Fitting a helical minibinder to a CBS domain-containing protein

The site on this CBS domain-containing protein from an Elusimicrobiota bacterium posed a mixed chemical problem. Its helices offered leucines, phenylalanines and a methionine to bury, but around them lay arginines, acidic side chains and loop backbone, all costly to take out of water without a polar partner.

Target sequence: MPQTAKVLMREVEAVPPDTTAAEAARRMKKSNIGSLFVGDPGKPAGIFTERDLARRVVAEGLDPEKTKVSAVMTRKLVTVESSEPLNKVFLCLARGNFRHLPISEKGRVVGIVSLSDLAKVLGEMAADEKYLSTFSDEVA

Starting binder, 64 residues forming two helices joined by a loop: SLEAEARRLMRMMKSYAAQAQAVMLKLIANDDGLRNKKLRKKFEGIMLKFMKTMEKWKAVKRKL

This is the structural model for those sequences.
């Protein structure tokens, strides 16, 4: 079976829209993750990241305990179906103006791939011939 | 030989992966509008070469 977006994706975690930036930061710390979906995990309204916390909350002088993630999240989410070939994931991230790509199955979001995740994978491919050989066998 | 060609293609894939990573790390660190567009086109070009080389490698491997 050809390998698909499912190989690269991480599991989703979501918070309600009225979650404060500070609570979102605590959730990301506890779960050791850099991003959260906002709203319904299967059909999120947006994504809030550690980058958003630094740039849209702290750097703007906003109080993290009073700022709702829905006020500072990224709303425009382009998704790719988990059944799509990995080359579509690579090209979508390369061509898009976004740092995170939600992965869906039959219209429900089930995972996420980030530029950072892809950078790690590319580094392993460059450094480890066995890893690259295995990955190449998995990609259609 | 097919084995020599497979090794050559593997070296090329590793090189493209390293180049792609370097560009992607710059994209992660920099969100400048015009600079991001140039870097994204560069990343896209490298990834297309990487994937094309991967397909050639897979075709050679199937013959081995």
């Amino acid at each position: 079976m050809p390998q698909t977006a499912k190989v690269l994706m991480r599991e989703v975690e979501a918070v309600p829209p009225d979650t404060t930036a500070a609570e979102a930061a605590r959730r990301m710390k506890k779960s050791n993750i850099g991003s959260l979906f906002v709203g319904d995990p299967g059909k999120p309204a947006g994504i809030f990241t550690e980058r958003d916390l630094a740039r849209r909350v702290v750097a703007e002088g906003l109080d993290p305990e009073k700022t709702k993630v829905s006020a500072v999240m990224t709303r425009k989410l382009v998704t790719v179906e988990s059944s799509e070939p990995l080359n579509k994931v690579f090209l979508c991230l390369a061509r898009g103006n976004f740092r995170h790509l939600p992965i869906s199955e039959k219209g429900r979001v089930v995972g996420i791939v980030s530029l950072s995740d892809l950078a790690k994978v590319l580094g392993e491919m460059a450094a480890d011939e066995k890893y690259l050989s295995t990955f190449s066998d998995e990609v259609a | 030989s097919l084995e020599a060609e497979a090794r050559r293609l593997m070296r090329m894939m590793k090189s493209y992966a390293a180049q792609a990573q370097a560009v992607m790390l710059k994209l992660i660190a920099n969100d400048d509008g015009l600079r991001n567009k140039k870097l994204r086109k560069k990343f896209e070009g490298i990834m297309l070469k990487f994937m094309k080389t991967m397909e050639k490698w897979k075709a050679v491997k199937r013959k081995l």

All structures and changes in binding described here came from computation, and none was checked by experiment. Each step was compared with the template, meaning the best design up to that point.

The first step, G33D, was predicted to strengthen binding. Neither glycine nor aspartate held a steady target contact from this spot early in the binder's second helix, so the gain had no direct explanation. The aspartate may have steadied the local backbone. Elsewhere, binder Leu27 reached target Leu115, binder Arg40 added a hydrogen bond to the backbone of target Phe98, and binder Lys58 met target Glu138. This design became the template.

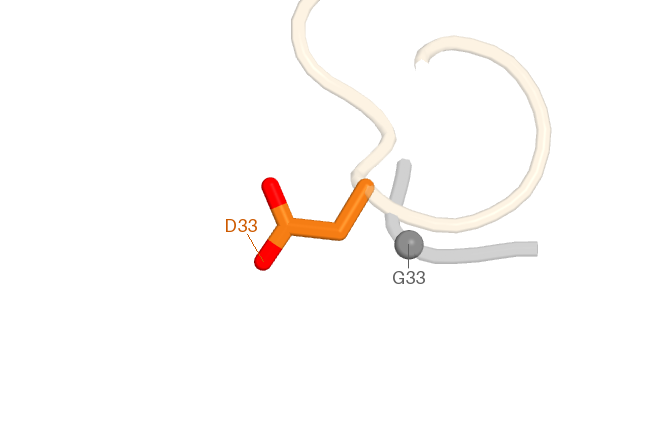
G33D on the binder, with the old residue in gray and the new in orange; target residues, blue in these close-ups, are too distant to appear. Each close-up shows one of several predicted models, with close polar atoms joined by dashes; the text goes by what most predictions agree on, which may be fewer bonds.

L27Y+E44A+M51K was predicted to weaken binding. In the first helix, Tyr27 covered more of the target than leucine had, adding side-chain contact with Phe98 and Arg99. In the second, Ala44 gave up the salt bridge to target Arg95, and Lys51 only grazed target Leu91, where methionine had rested against both it and Asn87. Binder Arg40 also lost two hydrogen bonds to the target backbone. These losses plausibly outweighed the added aromatic contact, and the edits were dropped.

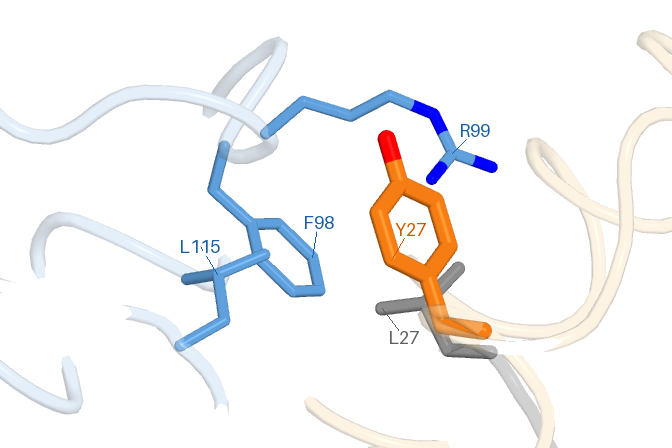
L27Y with target Phe98, Arg99 and Leu115.

For M10Y+I28E+F43L, the prediction was much weaker binding. Tyr10 gained a hydrogen bond to the backbone of target Glu129, but binder Lys14 lost its salt bridge to that residue. Glu28 left target Leu115 for Ser116, putting a charge where isoleucine had covered a nonpolar side chain. The smaller Leu43 still touched target Ala94 but no longer reached Leu122. Poorer hydrophobic burial was a likely cause, though no single edit could be blamed.

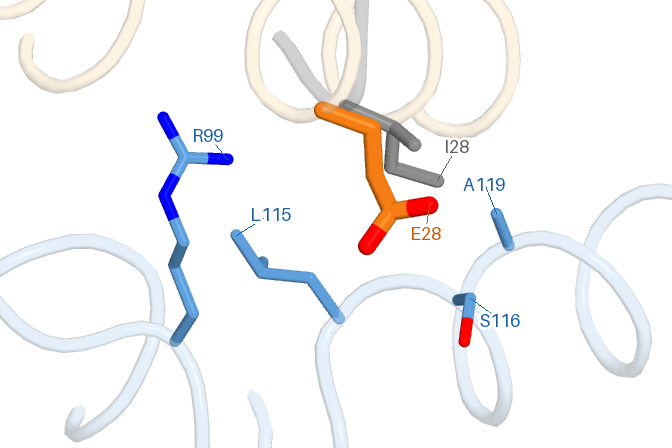
I28E with target Arg99, Leu115, Ser116 and Ala119.

Weaker binding was also predicted for A17I+R40M+E44Y. Ile17 added contact with target Leu122, and Tyr44 lay against target Leu91, Ala94 and Arg95, exchanging a salt bridge for a hydrogen bond. Met40, however, could not replace the hydrogen bonds that arginine had made to the backbone of target Leu93, Gly96 and Phe98. A guanidinium group can donate to several carbonyls where a helix ends in a loop, and extra nonpolar contact apparently did not make up for it.

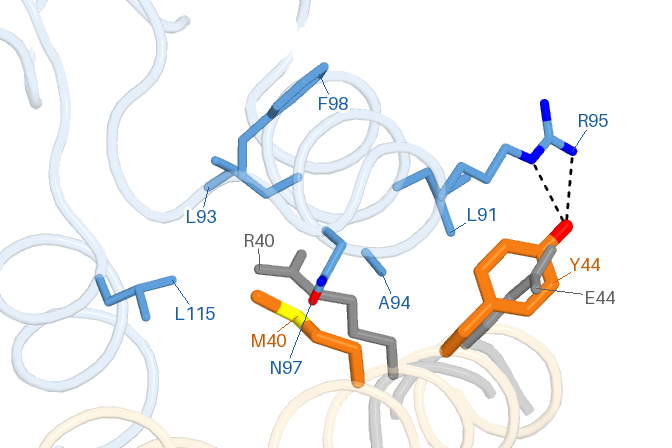
R40M+E44Y with the target's Leu91, Ala94, Arg95, Asn97 and their neighbors.

M24I+R40M+E44D was likewise predicted to weaken binding. Ile24 kept methionine's contacts with target Leu115, Leu118 and Ala119. Met40 was left touching only target Ala94, and Asp44, a methylene shorter than glutamate, lost Arg95 and had no steady partner. Binder Leu48 and Met51 both slipped off target Leu91, suggesting that the second helix sat less snugly without those polar links.

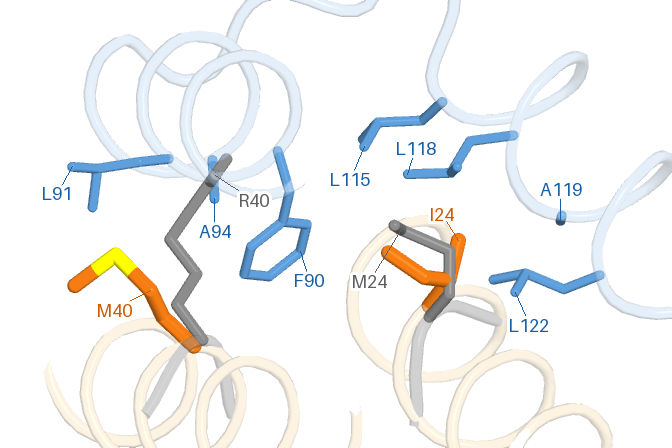
R40M+M24I, with the old binder laid onto the new pose, near target Ala94, Leu115, Leu118 and Ala119.

L25D left predicted binding essentially unchanged. The first-helix leucine had leaned on target Ala119, which aspartate hardly reached, and binder Gln21 lost its hydrogen bond to the same alanine. Position 25 seemed peripheral enough to tolerate a charge, but with no gain the template kept its leucine.

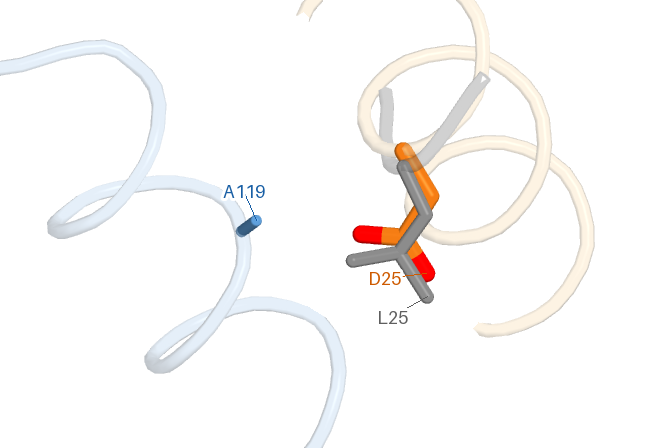
L25D beside target Ala119.

M54R was also predicted to make little difference. Late in the second helix, methionine had rested on target Ser136, whereas arginine lay against Phe135 and hydrogen-bonded to its backbone. Meanwhile binder Trp57 and Lys58 lost contacts, and binder Glu55 came close to the like-charged target Asp137. The gains and losses may have cancelled, and the edit was not kept.

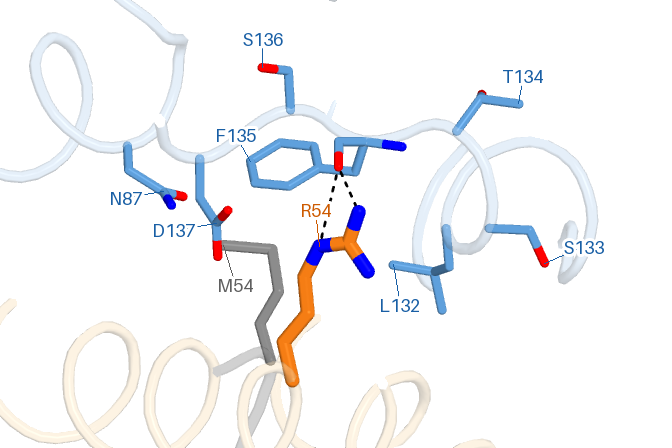
M54R with target Asn87 and the stretch from Leu132 to Asp137.

The next step, L27F+N36H, was predicted to weaken binding. Locally little changed: Phe27 retained the contact with target Leu115 and the backbone hydrogen bond to Arg99, while His36, like asparagine, only brushed Arg99. Yet binder Arg40 lost all three of its hydrogen bonds to the target backbone. The bulkier rings may have disturbed the fit against the target loop, even with the arginine itself still present.

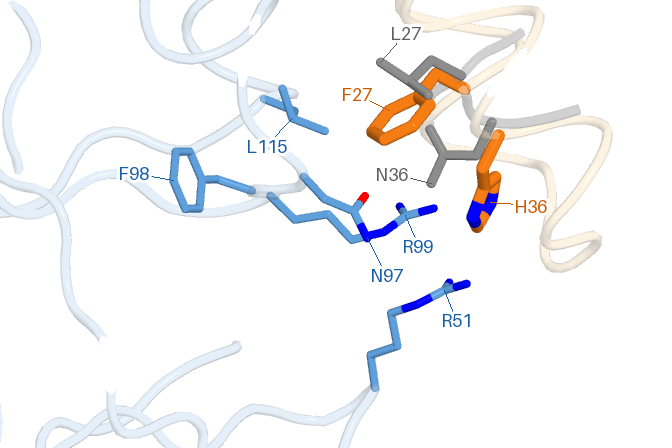
L27F+N36H with target Arg51, Asn97, Phe98, Arg99 and Leu115.

M10F+M54Q+K58R was predicted to strengthen binding. Phe10 occupied the same patch as methionine, against target Glu129, Leu132 and Ser133. Gln54 added hydrogen bonds to target Asn87 and Ser136, a sensible match between an amide and two polar side chains. Arg58 traded lysine's salt bridge with target Glu138 for a hydrogen bond to the Ser136 backbone, and binder Met13 also reached that serine. The new polar network offered a reasonable explanation, although the credit could not be divided. All three edits entered the template.

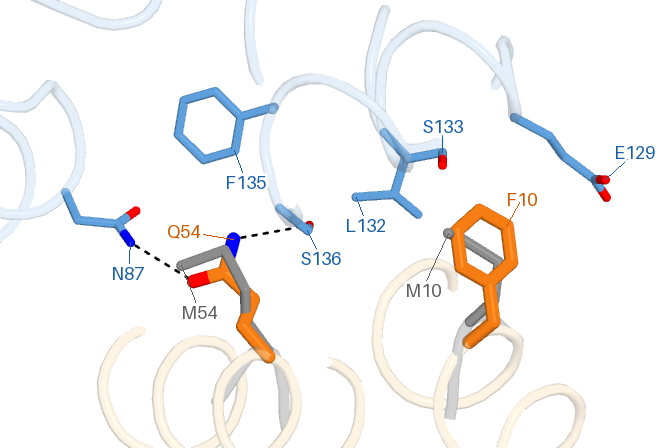
M10F+M54Q with target Asn87, Glu129, Leu132, Ser133, Phe135 and Ser136.

With W57Y, predicted binding stayed about level. Tryptophan had spanned target Ser133, Ser136 and Asp137, while the smaller tyrosine touched only Ser136. Binder Gln54 lost its bond to that serine, but binder Arg62 gained a salt bridge to target Glu138, perhaps compensating. Trp57 stayed.

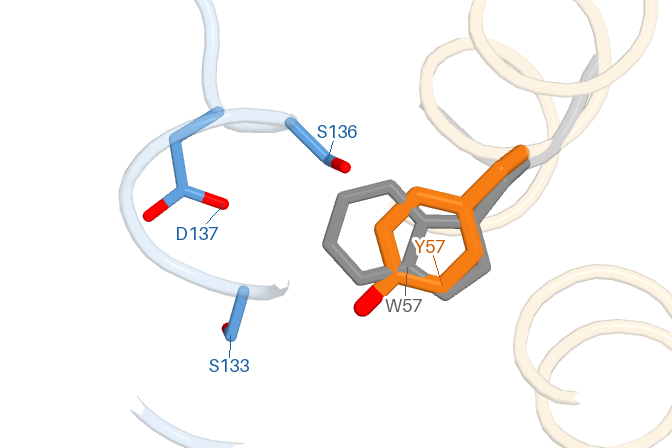
W57Y with target Ser133, Ser136 and Asp137.

Q21L+N36I+R40E was predicted to weaken binding sharply. Leu21 remained against target Leu122 and Gly123 but could not make glutamine's hydrogen bond to the Ala119 backbone. Ile36 made only glancing contacts. Glu40 found one bond to the backbone of target Asn97 but lost arginine's bonds to Leu93, Gly96 and Phe98. A carboxylate cannot donate to carbonyls, so the charge reversal was a strong suspect, possibly compounded by the loss at position 21.

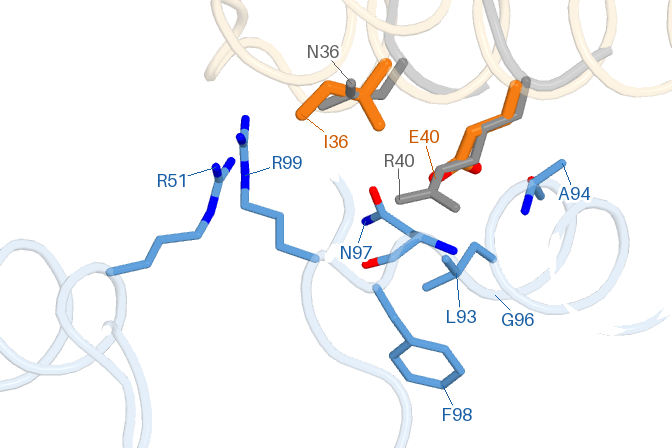
R40E+N36I with target Arg51, Leu93, Ala94 and the loop from Gly96 to Arg99.

K14R+A20W+I28Q also brought a large predicted weakening. Arg14 preserved the salt bridge to target Glu129. Trp20 reached target Phe90 and Met125 as well as Leu122, while Gln28 abandoned target Leu115 for a hydrogen bond to Ser116. Binder Gln21 and Leu27 lost their hydrogen bonds to the target, and Leu27 also left Leu115. The tryptophan may have crowded a space suited to alanine, and uncovering Leu115 probably added to the cost.

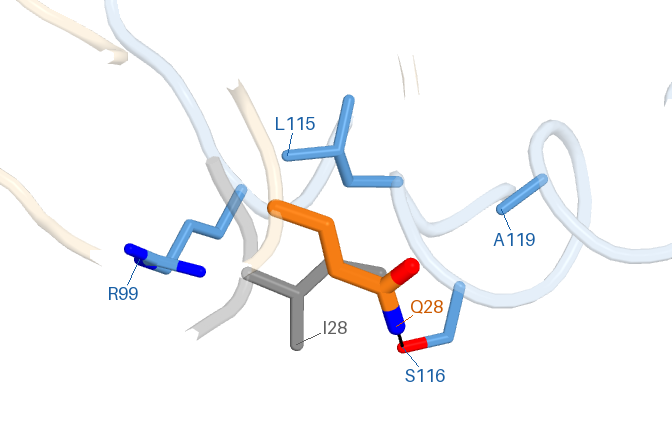
I28Q with target Arg99, Leu115, Ser116 and Ala119.

R58S had no clear effect on predicted binding. Serine lost the hydrogen bond to the backbone of target Ser136 and only skimmed the nearby residues. Since this was a lone edit, the arginine's contacts appeared dispensable, perhaps because they lay at the exposed edge of the site. The template was unchanged.

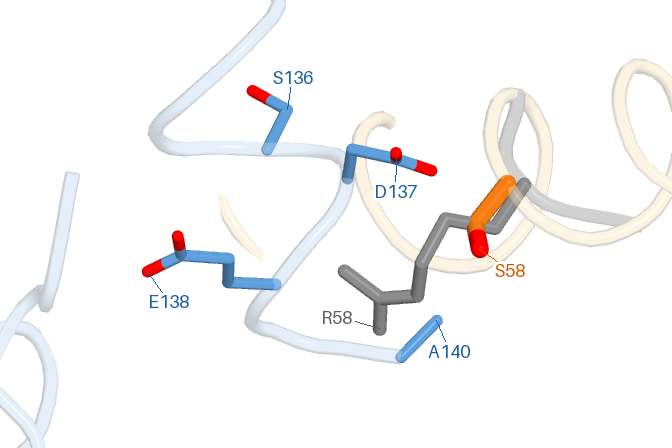
R58S with target Ser136, Asp137, Glu138 and Ala140.

F10M+M47Q was predicted neither to strengthen nor to weaken binding appreciably. Restored Met10 touched the same three target residues as phenylalanine. In the middle of the second helix, Gln47 kept contact with target Phe90, added Leu91 and hydrogen-bonded to Asn87, which may have paid for burying its amide. Unless the edits offset each other, position 10 did not need a ring. Neither was retained.

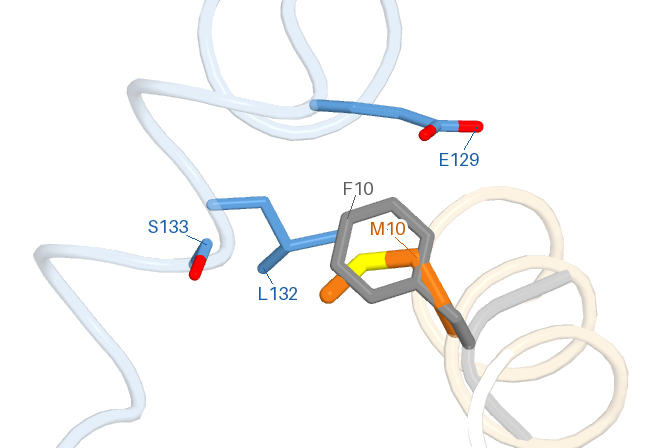
F10M with target Glu129, Leu132 and Ser133.

On its own, K14R left predicted binding much the same. Arginine maintained the salt bridge to target Glu129 and added a hydrogen bond to the Ala126 backbone. Either positive residue seemed to serve, so Lys14 stayed. This also pointed to A20W, I28Q or both as the source of the earlier large loss.

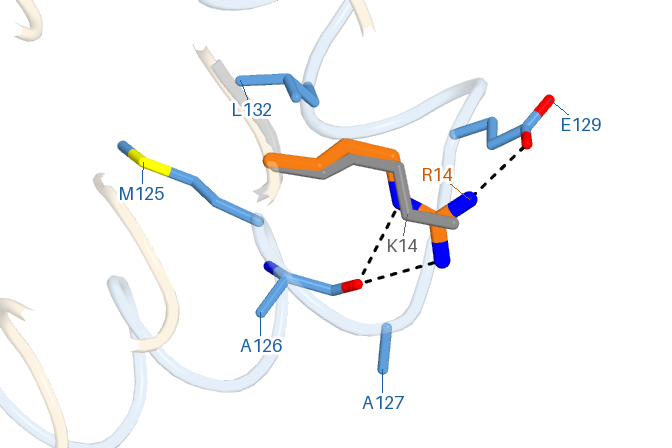
K14R with target Met125, Ala126, Ala127, Glu129 and Leu132.

E44Q produced no meaningful shift in predicted binding and was not adopted. Glutamine still touched target Ala94 but lost the salt bridge to Arg95. That ion pair therefore seemed to be worth little, as is common for solvent-exposed ones. Its loss alone was unlikely to explain the earlier weaker designs carrying Ala44, Tyr44 or Asp44.

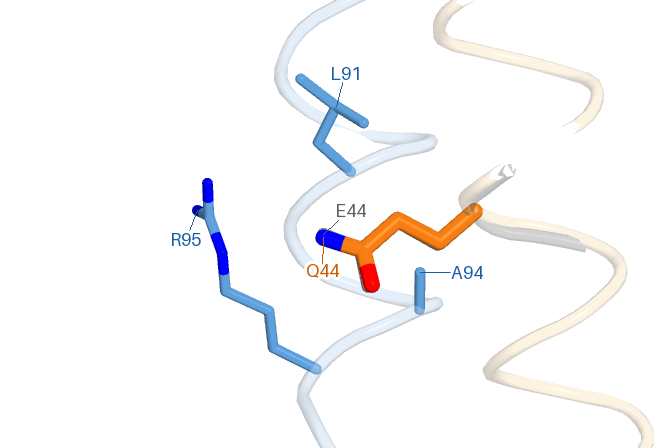
E44Q with target Leu91, Ala94 and Arg95.

N36D+M47F was predicted to strengthen binding. Asp36 turned a marginal contact with target Arg99 into a salt bridge, and its charge may have eased the new closeness of binder Arg40 to that arginine. Phe47 spread across target Asn87, Phe90 and Leu91, where methionine had touched only Phe90. Glutamine had reached the same residues without a gain, so any benefit here probably came from the larger nonpolar surface. Neither edit was tested alone, and both joined the template.

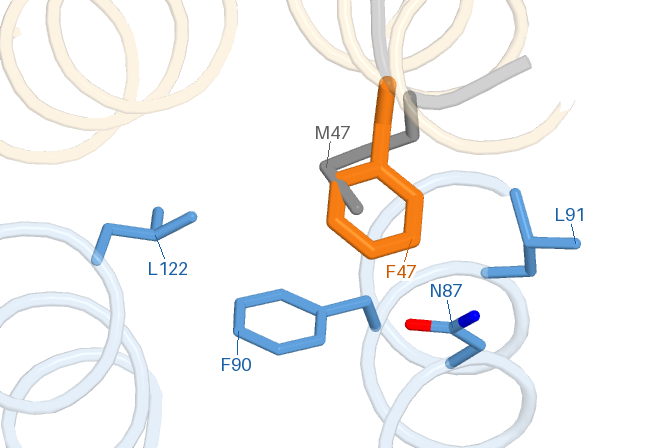
M47F with target Asn87, Phe90, Leu91 and Leu122.

Predicted binding hardly moved with L27I+D31N. Ile27 kept the backbone hydrogen bond to target Arg99 but lost Leu115. In the binder's loop, Asn31 replaced a salt bridge to target Arg51 with a hydrogen bond, and binder Asp36 lost its bridge to Arg99. The contacts did not explain why these losses cost so little. The edits were left out.

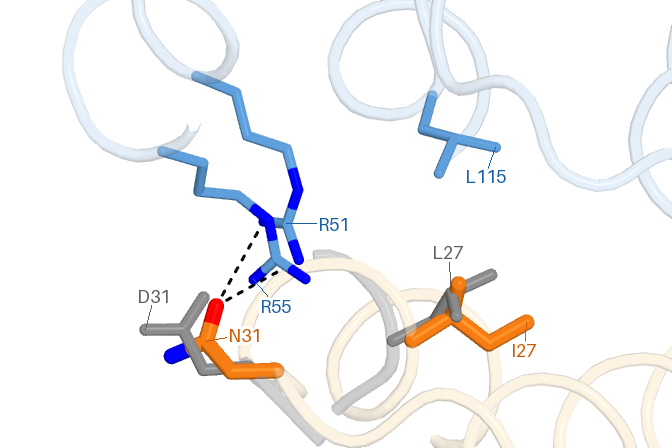
L27I+D31N with target Arg51, Arg55 and Leu115.

W57Y, repeated on the newer template, was again predicted to leave binding about the same. Tyrosine held target Ser136 and gave up Ser133 and Asp137, this time with no new salt bridge elsewhere. The extra reach of the indole apparently mattered little, and the template kept Trp57.

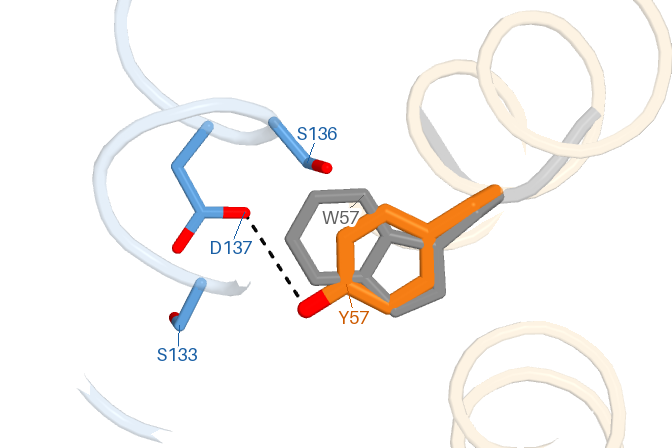
W57Y on the newer template, with target Ser133, Ser136 and Asp137.

The best design overall carried M10F+G33D+N36D+M47F+M54Q+K58R. It was predicted to bind far more strongly than the starting binder, with a confidently modelled interface in which Asp33 now formed a salt bridge to target Arg55.

Final sequence: SLEAEARRLFRMMKSYAAQAQAVMLKLIANDDDLRDKKLRKKFEGIFLKFMKTQEKWRAVKRKL

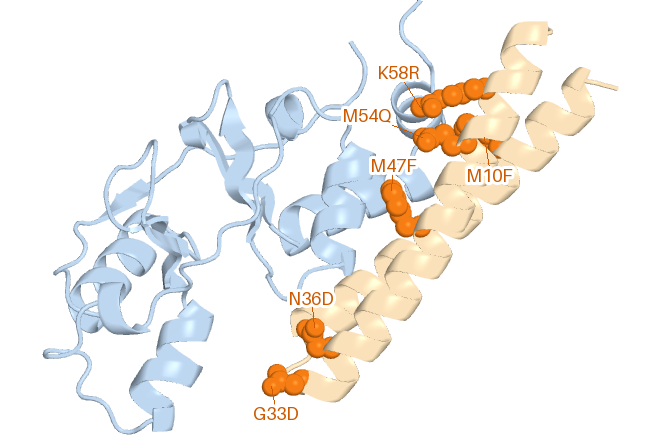
The final complex, with the target pale blue, the binder pale orange and the side chains that differ from the start shown as orange spheres.

Taken together, the predictions favored a nonpolar center, with binder Met24 and Ile28 covering target Leu115, small Ala20 facing target Leu122, and binder Phe43 and Phe47 against target Phe90 and its neighbors. Around it they favored hydrogen-bond donors, above all binder Arg40 at the target backbone from Leu93 to Phe98, along with binder Gln21 at target Ala119 and binder Gln54 between target Asn87 and Ser136. Aspartates at binder positions 33 and 36 suited the target's Arg55 and Arg99, while positions 14, 25, 44, 57 and 58 each tolerated a lone substitution.

The predictions argued against replacing or displacing binder Arg40, making position 28 polar, adding large rings at 20 or 27, shrinking Phe43, or putting lysine at 51. Those warnings all came from combined edits, so they were firmest where the pattern recurred: every design that lost Arg40 or its set of hydrogen bonds to the target backbone was predicted to bind more weakly.